The target is a transposase zinc-ribbon domain-containing protein from a Bacteroidota bacterium, possibly just one domain of it: MPFKSPKKKTWQIAGRLSHFKNVFPDDEACLSLLSAHKWKAGFVCIKCGGINYCKGKTLLSRRCTKCKTEESATAHTVFHGCKIPLVKAFEIAFMVCNIADISSYEMSRQLDMRHMTCYNFQKKVQACVNGEKRDPVFESLQIEVNKRVQA

The starting binder is a 70-residue minibinder: MSDKDLEEFEKFVKEVAQGKIDVDEETIDRGERYYEKAKKTSKDKDAVRSLLFEFYFASGFALRRKRQQQ

Predicted complex (target, then binder):
């Protein structure tokens, strides 16, 4: 019996995934969250430091009014340039964070996605969660958790 | 005080991250109730959604109780 993982633990995580999907049901919801998170402290242009912006060409992107540089909500995050739908990337990130040692084969099955696609994105998320790579989406959470535990 | 419900939601998320609260279906339901209250009353709707994202990932970090804690 090479694996004896309890079906109950898998079922409990699937239930949480279902609740997560209710809050982030599509790419637009996910993008809206990334936009709000990225600019929580206010807009600052990544190129010139200008603080004023207008709507960019793509959904929830921002264009600096000083230098015209556009920045998407996904830019400079693990979600940037993602070849999979953003909602699926969010679901992988959720499962990697909430299921210890989840296999990419199980994620492939749960999400009806190619195994290597799941594996490649899982590795990116794990690097951030383990502190091996910086990502602004996960970095503040990692720092806060570490502070609370050490106190 | 201005964003009381948002502050309460944030406090709950931090308690989950600290491991003070076991994470199960009830914990998720409680977090969603804090979200709904903050969503209704907070002027900063983007902060409320950002905090919900943080809740789901903080609960994940708390569950893993990570190798980093060991």
């Amino acid at each position: 019996m090479p694996f004896k993982s309890p079906k109950k633990k898998t079922w409990q995580i699937a239930g949480r995934l279902s609740h997560f999907k209710n809050v982030f049901p599509d790419d637009e919801a996910c993008l809206s969250l990334l936009s709000a998170h990225k600019w929580k402290a206010g807009f600052v242009c990544i190129k010139c430091g200008g603080i004023n912006y207008c709507k960019g060409k793509t959904l929830l992107s921002r264009r600096c009014t000083k230098c015209k540089t556009e920045e998407s909500a996904t830019a400079h995050t693990v979600f940037h340039g993602c070849k999979i739908p953003l909602v699926k990337a969010f679901e992988i990130a959720f499962m990697v964070c909430n299921i210890a040692d989840i296999s990419s084969y199980e994620m492939s099955r749960q999400l009806d996605m190619r195994h290597m696609t799941c594996y490649n994105f899982q590795k990116k998320v794990q690097a951030c969660v383990n502190g091996e790579k910086r990502d602004p989406v996960f970095e503040s959470l990692q720092i806060e958790v570490n502070k609370r535990v050490q106190a | 005080m201005s964003d009381k419900d948002l502050e309460e939601f944030e406090k709950f998320v931090k308690e989950v991250a600290q491991g003070k609260i076991d994470v199960d279906e009830e914990t998720i339901d409680r977090g969603e109730r804090y979200y709904e209250k903050a969503k209704k009353t907070s002027k900063d709707k983007d902060a409320v959604r950002s905090l919900l994202f943080e809740f789901y990932f903080a609960s994940g970090f708390a569950l893993r109780r990570k190798r980093q804690q060991q």

The site is mostly helical, with a hydrophobic patch that includes the target's Phe20, Phe24, Leu33, Phe90, Phe94 and Leu141, and charged residues such as Arg16 and Lys40 nearby. The binder meets it mainly through its third helix. Every structure and outcome here is a computational prediction, and none comes from an assay. Each trial makes one mutation in the baseline, the best binder so far.

## Trial 1: position 53

In the binder's third helix, Phe53 rests against the target's Phe24, Leu33, Phe90 and Val137. What is the predicted effect on binding of changing phenylalanine 53 to tyrosine?

Negative. The variant has no reliable modelled placement, so its contacts are unknown. The added hydroxyl probably lacks room or a polar partner in this oily pocket. The baseline stands.

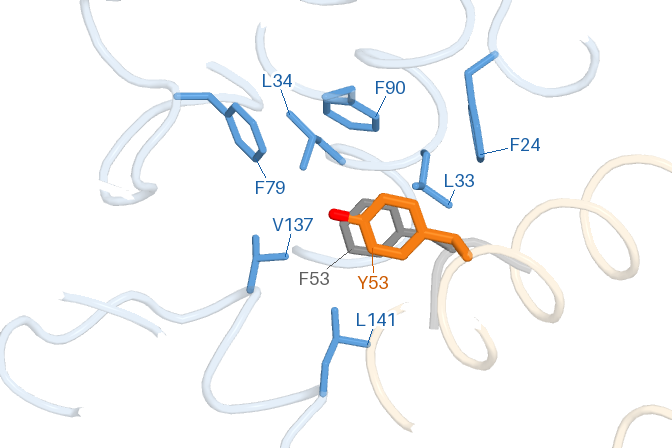
Phenylalanine 53 to tyrosine, with the old side chain gray, the new one orange, and target residues including Phe24, Leu33 and Phe90 blue. Each close-up shows one of several predicted models, with close polar atoms joined by dashes; the text counts only contacts that most of the models share.

## Trial 2: position 53

The binder's Phe53 still fills that pocket. Would the binder be expected to bind better or worse after changing phenylalanine 53 to methionine?

Worse, apparently, and again the docking is uncertain. Methionine is hydrophobic, but a thin chain may be a poor substitute for a flat ring among aromatic neighbours. Phe53 stays.

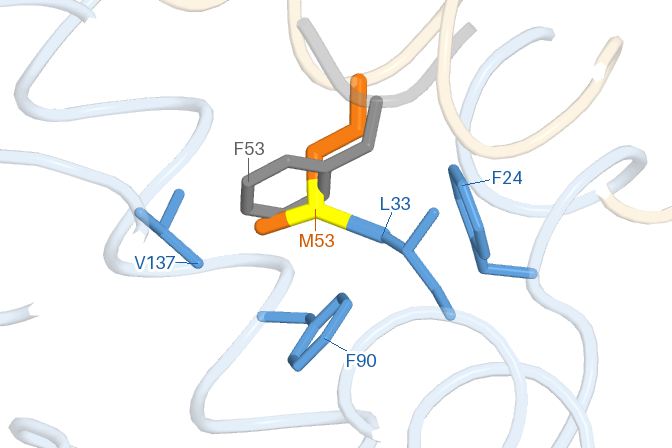
Phenylalanine 53 to methionine, with the target's Phe24, Leu33, Phe90 and Val137.

## Trial 3: position 57

One helical turn along, the binder's Phe57 touches the target's Ala93, Phe94, Cys97 and Phe138. Which direction does predicted affinity move on changing phenylalanine 57 to methionine?

Upward. Met57 keeps Ala93, Phe94 and Cys97 and trades Phe138 for Leu141, while the binder's Tyr56 gains contact with the target's Arg16. A flexible chain may let the helix settle more comfortably. This becomes the baseline.

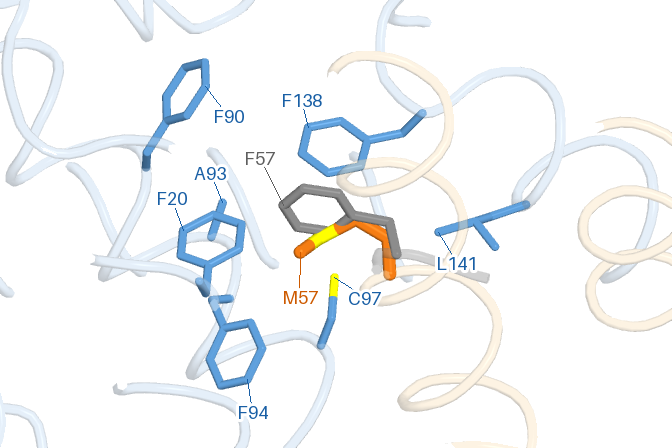
Phenylalanine 57 to methionine, with the target's Ala93, Phe94, Cys97, Phe138 and Leu141.

## Trial 4: position 54

The binder's Glu54 starts out paired with the target's Lys40, but in this baseline only grazes Ser140. What is the predicted effect of changing glutamate 54 to serine?

Neutral. Ser54 brushes the target's His37, and the binder's Glu10 forms a salt bridge with Lys40. Neither side chain at 54 seems to contribute much here. The mutation is not kept.

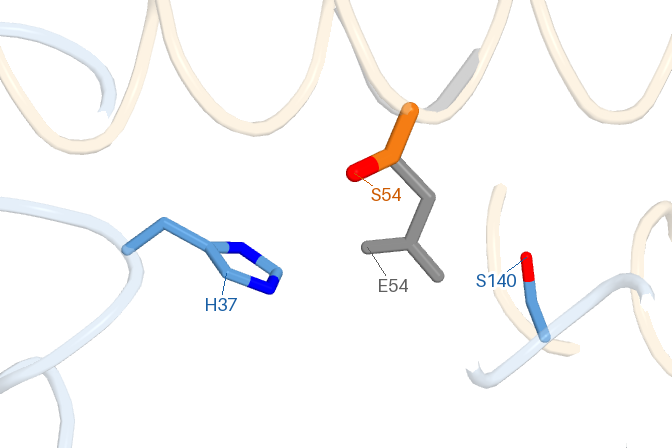
Glutamate 54 to serine, with the target's His37 and Ser140.

## Trial 5: position 61

Further along the third helix, the binder's Phe61 lies against the target's Val129, Leu141 and Val145. Should binding be better or worse after changing phenylalanine 61 to serine?

Worse, by prediction. Ser61 makes a backbone hydrogen bond with the target's Cys97 but loses the hydrophobic contacts. It is probably too small and polar to cover that surface, and the baseline is unchanged.

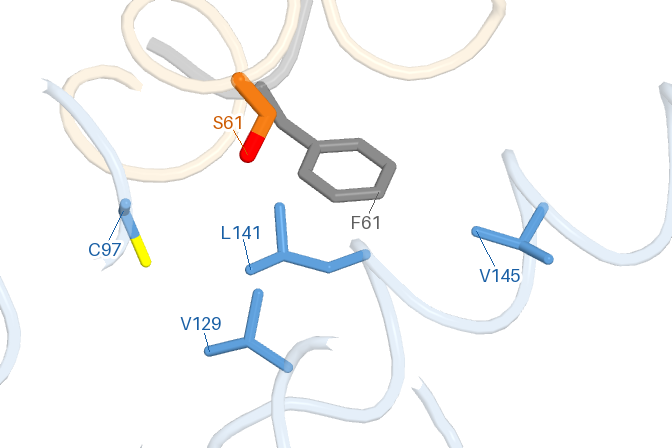
Phenylalanine 61 to serine, with the target's Cys97, Val129, Leu141 and Val145.

## Trial 6: position 64

The binder's Arg64 hydrogen-bonds to the backbone of the target's Val96 and touches Ala100. Which way does computed affinity move on changing arginine 64 to isoleucine?

Upward. Ile64 gives up the hydrogen bond and nestles against the target's Asn98, Ile99 and Ala100, where a helix runs into a loop. Compact nonpolar contact seems worth more here than the arginine's bond. The baseline now carries Met57 and Ile64.

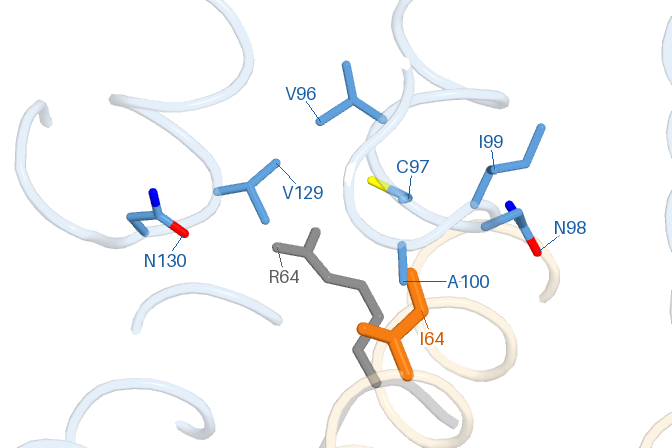
Arginine 64 to isoleucine, with the target's Val96, Asn98, Ile99 and Ala100.

## Trial 7: position 53

In this baseline, the binder's Phe53 touches the target's Phe20 as well as Phe24, Leu33, Phe90 and Val137. What is the predicted effect of changing phenylalanine 53 to tyrosine now?

Strongly negative. No dependable complex emerges. The mutations at 57 and 64 do not appear to make the pocket any more welcoming to a hydroxyl, and Phe53 remains.

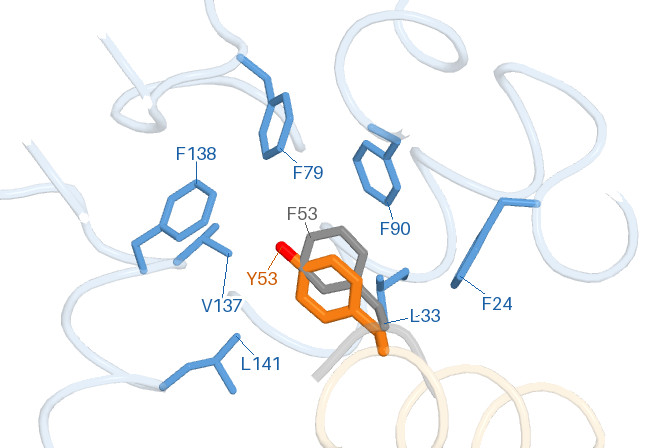
Phenylalanine 53 to tyrosine, with the target's Phe24, Leu33, Phe90 and Val137.

## Trial 8: position 53

With the binder's Phe53 among the same neighbours, would binding be better or worse after changing phenylalanine 53 to isoleucine?

Much worse in the prediction, which cannot place the binder with confidence. Isoleucine is shorter and branches near the backbone. Taken with tyrosine and methionine, it suggests that the pocket needs both a ring's shape and a wholly nonpolar surface. The baseline holds.

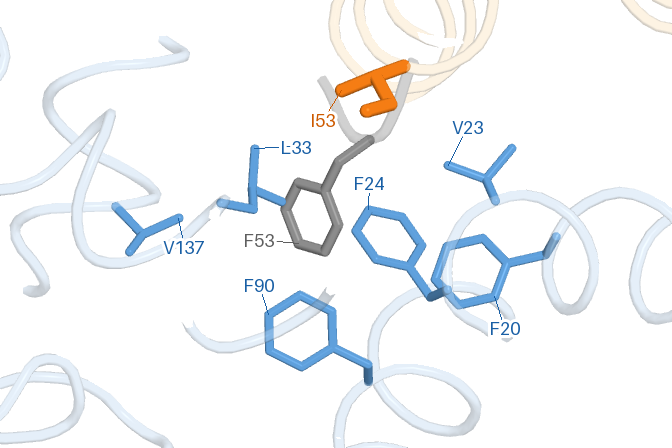
Phenylalanine 53 to isoleucine, with the target's Phe20, Phe24, Leu33 and Phe90.

## Trial 9: position 56

The binder's Tyr56 lies against the target's Arg16, Phe20 and Phe94, hydrogen-bonds to His19, and has a backbone-mediated hydrogen bond with Asn98. Where does predicted affinity go on changing tyrosine 56 to lysine?

Sharply downward, leaving the binding geometry unresolved. Lysine removes the ring and would bring positive charge close to Arg16, and either could be responsible. Tyr56 is retained.

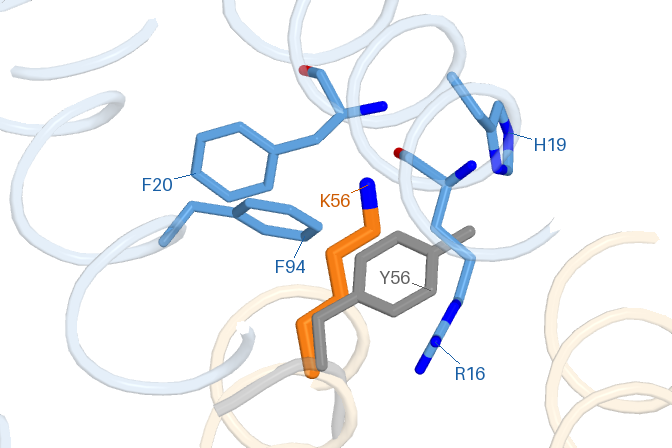
Tyrosine 56 to lysine, laid onto the earlier design's pose, with the target's Arg16, His19, Phe20 and Phe94.

## Trial 10: position 57

The binder's Met57 now sits among the target's Phe20, Ala93, Phe94 and Cys97. What is the computed effect on binding of changing methionine 57 to serine?

Strongly negative, with no trustworthy arrangement of the two chains. Serine would probably leave a cavity and put a hydroxyl in nonpolar surroundings. Met57 stays.

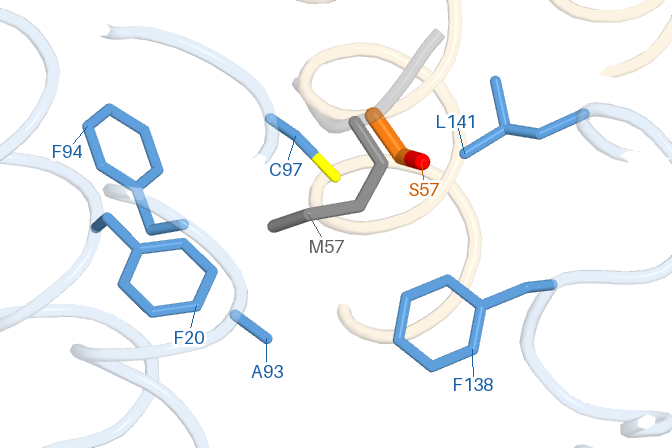
Methionine 57 to serine, laid onto the earlier design's pose, with the target's Phe20, Ala93, Phe94 and Cys97.

## Trial 11: position 25

On the binder's second helix, Glu25 touches the target's Gln12. Is binding expected to be better or worse after changing glutamate 25 to leucine?

Worse, apparently. Leu25 makes only glancing contact with Gln12. This polar edge of the target, rich in lysine and arginine, plausibly suits an acid better than a hydrophobic group. The mutation is dropped.

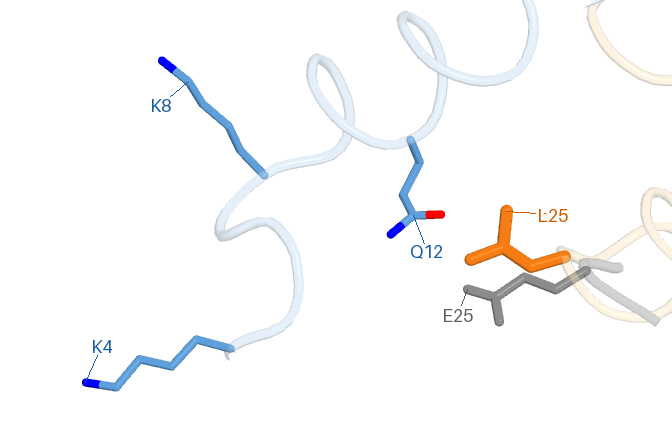
Glutamate 25 to leucine, with the target's Lys4, Lys8 and Gln12.

## Trial 12: position 57

The binder's Met57 still contacts the target's Phe20, Ala93, Phe94 and Cys97. Which direction does modelled affinity move on changing methionine 57 to isoleucine?

Steeply downward, and the binder's placement becomes doubtful. Hydrophobicity alone seems insufficient. Methionine and phenylalanine both reach further and do not branch at the first side-chain carbon, which may be what this pocket requires. The baseline stands.

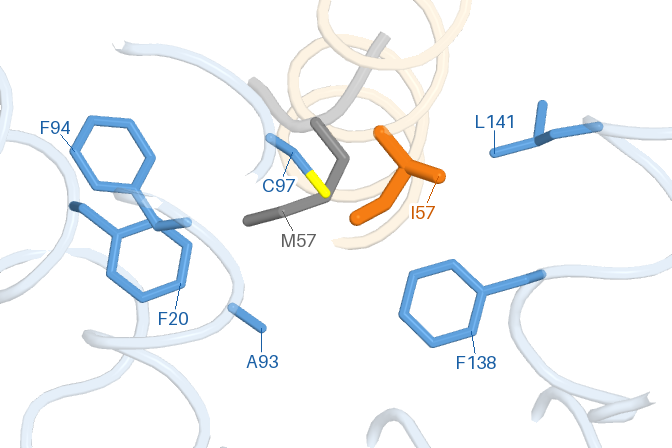
Methionine 57 to isoleucine, with the target's Phe20, Ala93, Phe94 and Cys97.

## Trial 13: position 61

The binder's Phe61 covers the target's Val129, Leu141 and Val145, and its backbone hydrogen-bonds to that of Cys97. What is the predicted effect of changing phenylalanine 61 to methionine?

Strongly positive. Met61 keeps the hydrogen bond, Val129 and Leu141, lets go of Val145, and also presses against Cys97. It supplies the nonpolar bulk that serine lacks and probably follows the surface better than a rigid ring. Met61 joins Met57 and Ile64 in the baseline.

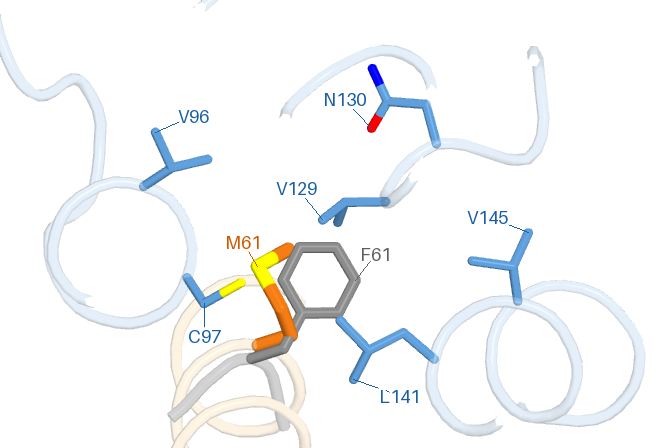
Phenylalanine 61 to methionine, with the target's Cys97, Val129, Leu141 and Val145.

## Trial 14: position 69

Near the binder's C-terminus, Gln69 just skims the target's Arg148. Would predicted binding be better or worse after changing glutamine 69 to aspartate?

Neither, it should be similar. Asp69 does form a salt bridge with Arg148, but a charge pair at the fringe of an interface competes with water and may yield little net gain. Gln69 is kept.

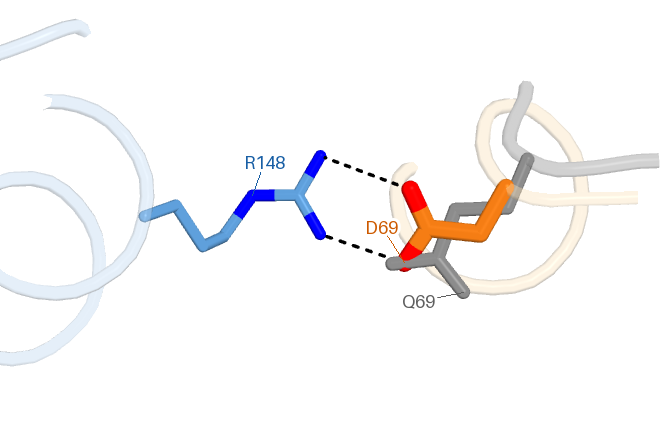
Glutamine 69 to aspartate, with the target's Arg148.

## Trial 15: position 57

With Met61 now beside it, the binder's Met57 still meets the target's Phe20, Ala93, Phe94 and Cys97. Which way does predicted affinity move on changing methionine 57 to serine in this setting?

Far downward, again without a credible docked structure. The gain at 61 does not seem to compensate for emptying the neighbouring pocket. The baseline is unchanged.

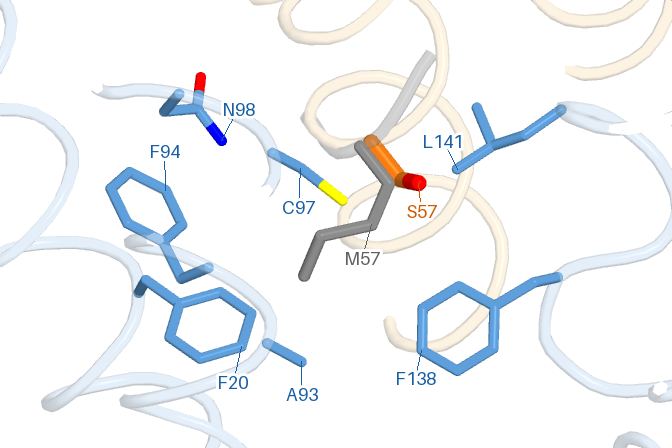
Methionine 57 to serine, laid onto the earlier design's pose, with the target's Phe20, Ala93, Phe94 and Cys97.

## Trial 16: position 49

Early in the binder's third helix, Arg49 lies along the target's Val23 and Phe24 and hydrogen-bonds to Ser32. What is the predicted effect of changing arginine 49 to glutamate?

Strongly negative. Glu49 retains only Val23. The binder's Asp46 also loses its hydrogen bond to Ser32, although its Ser59 gains one to the target's Arg16. Glutamate is probably too short to do arginine's job, and may repel Asp46. Arg49 stays.

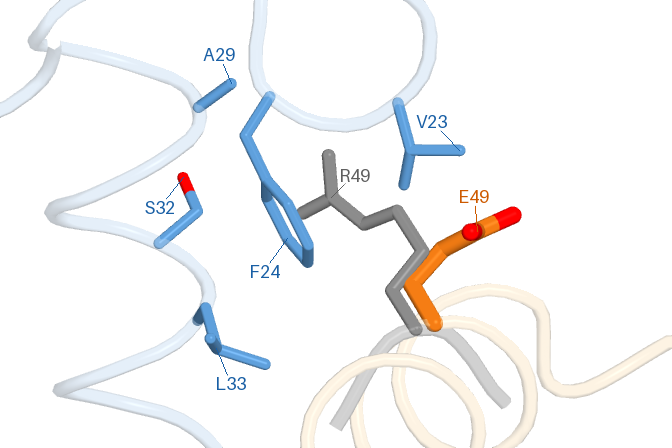
Arginine 49 to glutamate, with the target's Val23, Phe24 and Ser32.

## Trial 17: position 49

The binder's Arg49 has the same partners, the target's Val23, Phe24 and Ser32. Should the binder bind better or worse after changing arginine 49 to phenylalanine?

Worse, the prediction says, though less so than with glutamate. Phe49 touches all of these and Leu33, but Ser32 loses its hydrogen bonds to binder positions 49 and 46.

Elsewhere, the binder's Ser50 and Ser59 gain hydrogen bonds to the target's His37 and Arg16, respectively. Contact with the target's His19 is gained by the binder's Tyr56 and lost by its Tyr35, and the binder's Glu10 loses its salt bridge to Lys40. The ring seems to replace arginine's nonpolar contact but not its polar role, and it is not adopted.

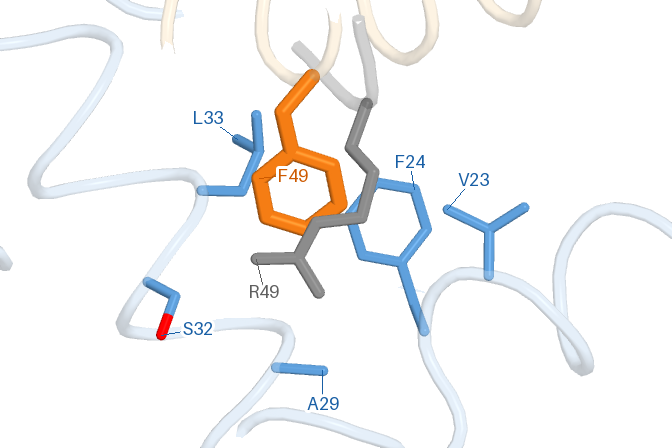
Arginine 49 to phenylalanine, with the target's Val23, Phe24, Ser32 and Leu33.

## The final design

The best binder comes from trial 13 and combines phenylalanine 57 to methionine, phenylalanine 61 to methionine and arginine 64 to isoleucine. Its modelled interface is confident, and it is predicted to bind far better than the start.

Its sequence is: MSDKDLEEFEKFVKEVAQGKIDVDEETIDRGERYYEKAKKTSKDKDAVRSLLFEFYMASGMALIRKRQQQ

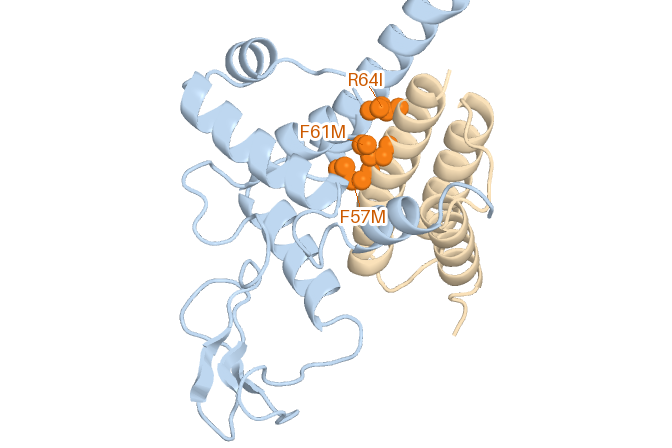
The final complex, with the target pale blue, the binder pale orange, and the side chains that differ from the start as orange spheres.

The predictions favor a hydrophobic stripe along the binder's third helix, shaped to each part of the target. Position 53 wants phenylalanine in the pocket around the target's Phe24, Leu33 and Phe90. Positions 57 and 61 do best with long, flexible methionines on either side of the target's Cys97, and position 64 prefers isoleucine to arginine against the target's Asn98 to Ala100.

Beside that stripe, they favor side chains that combine nonpolar contact with hydrogen bonding: the binder's Tyr56 at the target's Phe20 and His19, and its Arg49 at Phe24 and Ser32. The binder's Glu25 suits the basic edge, where it pairs with the target's Arg16 in the final model. The mutations tried at 54 and 69 make little difference.

They disfavor tyrosine, methionine or isoleucine at 53, serine at 57 or 61, isoleucine at 57, lysine at 56, leucine at 25, and glutamate or phenylalanine at 49.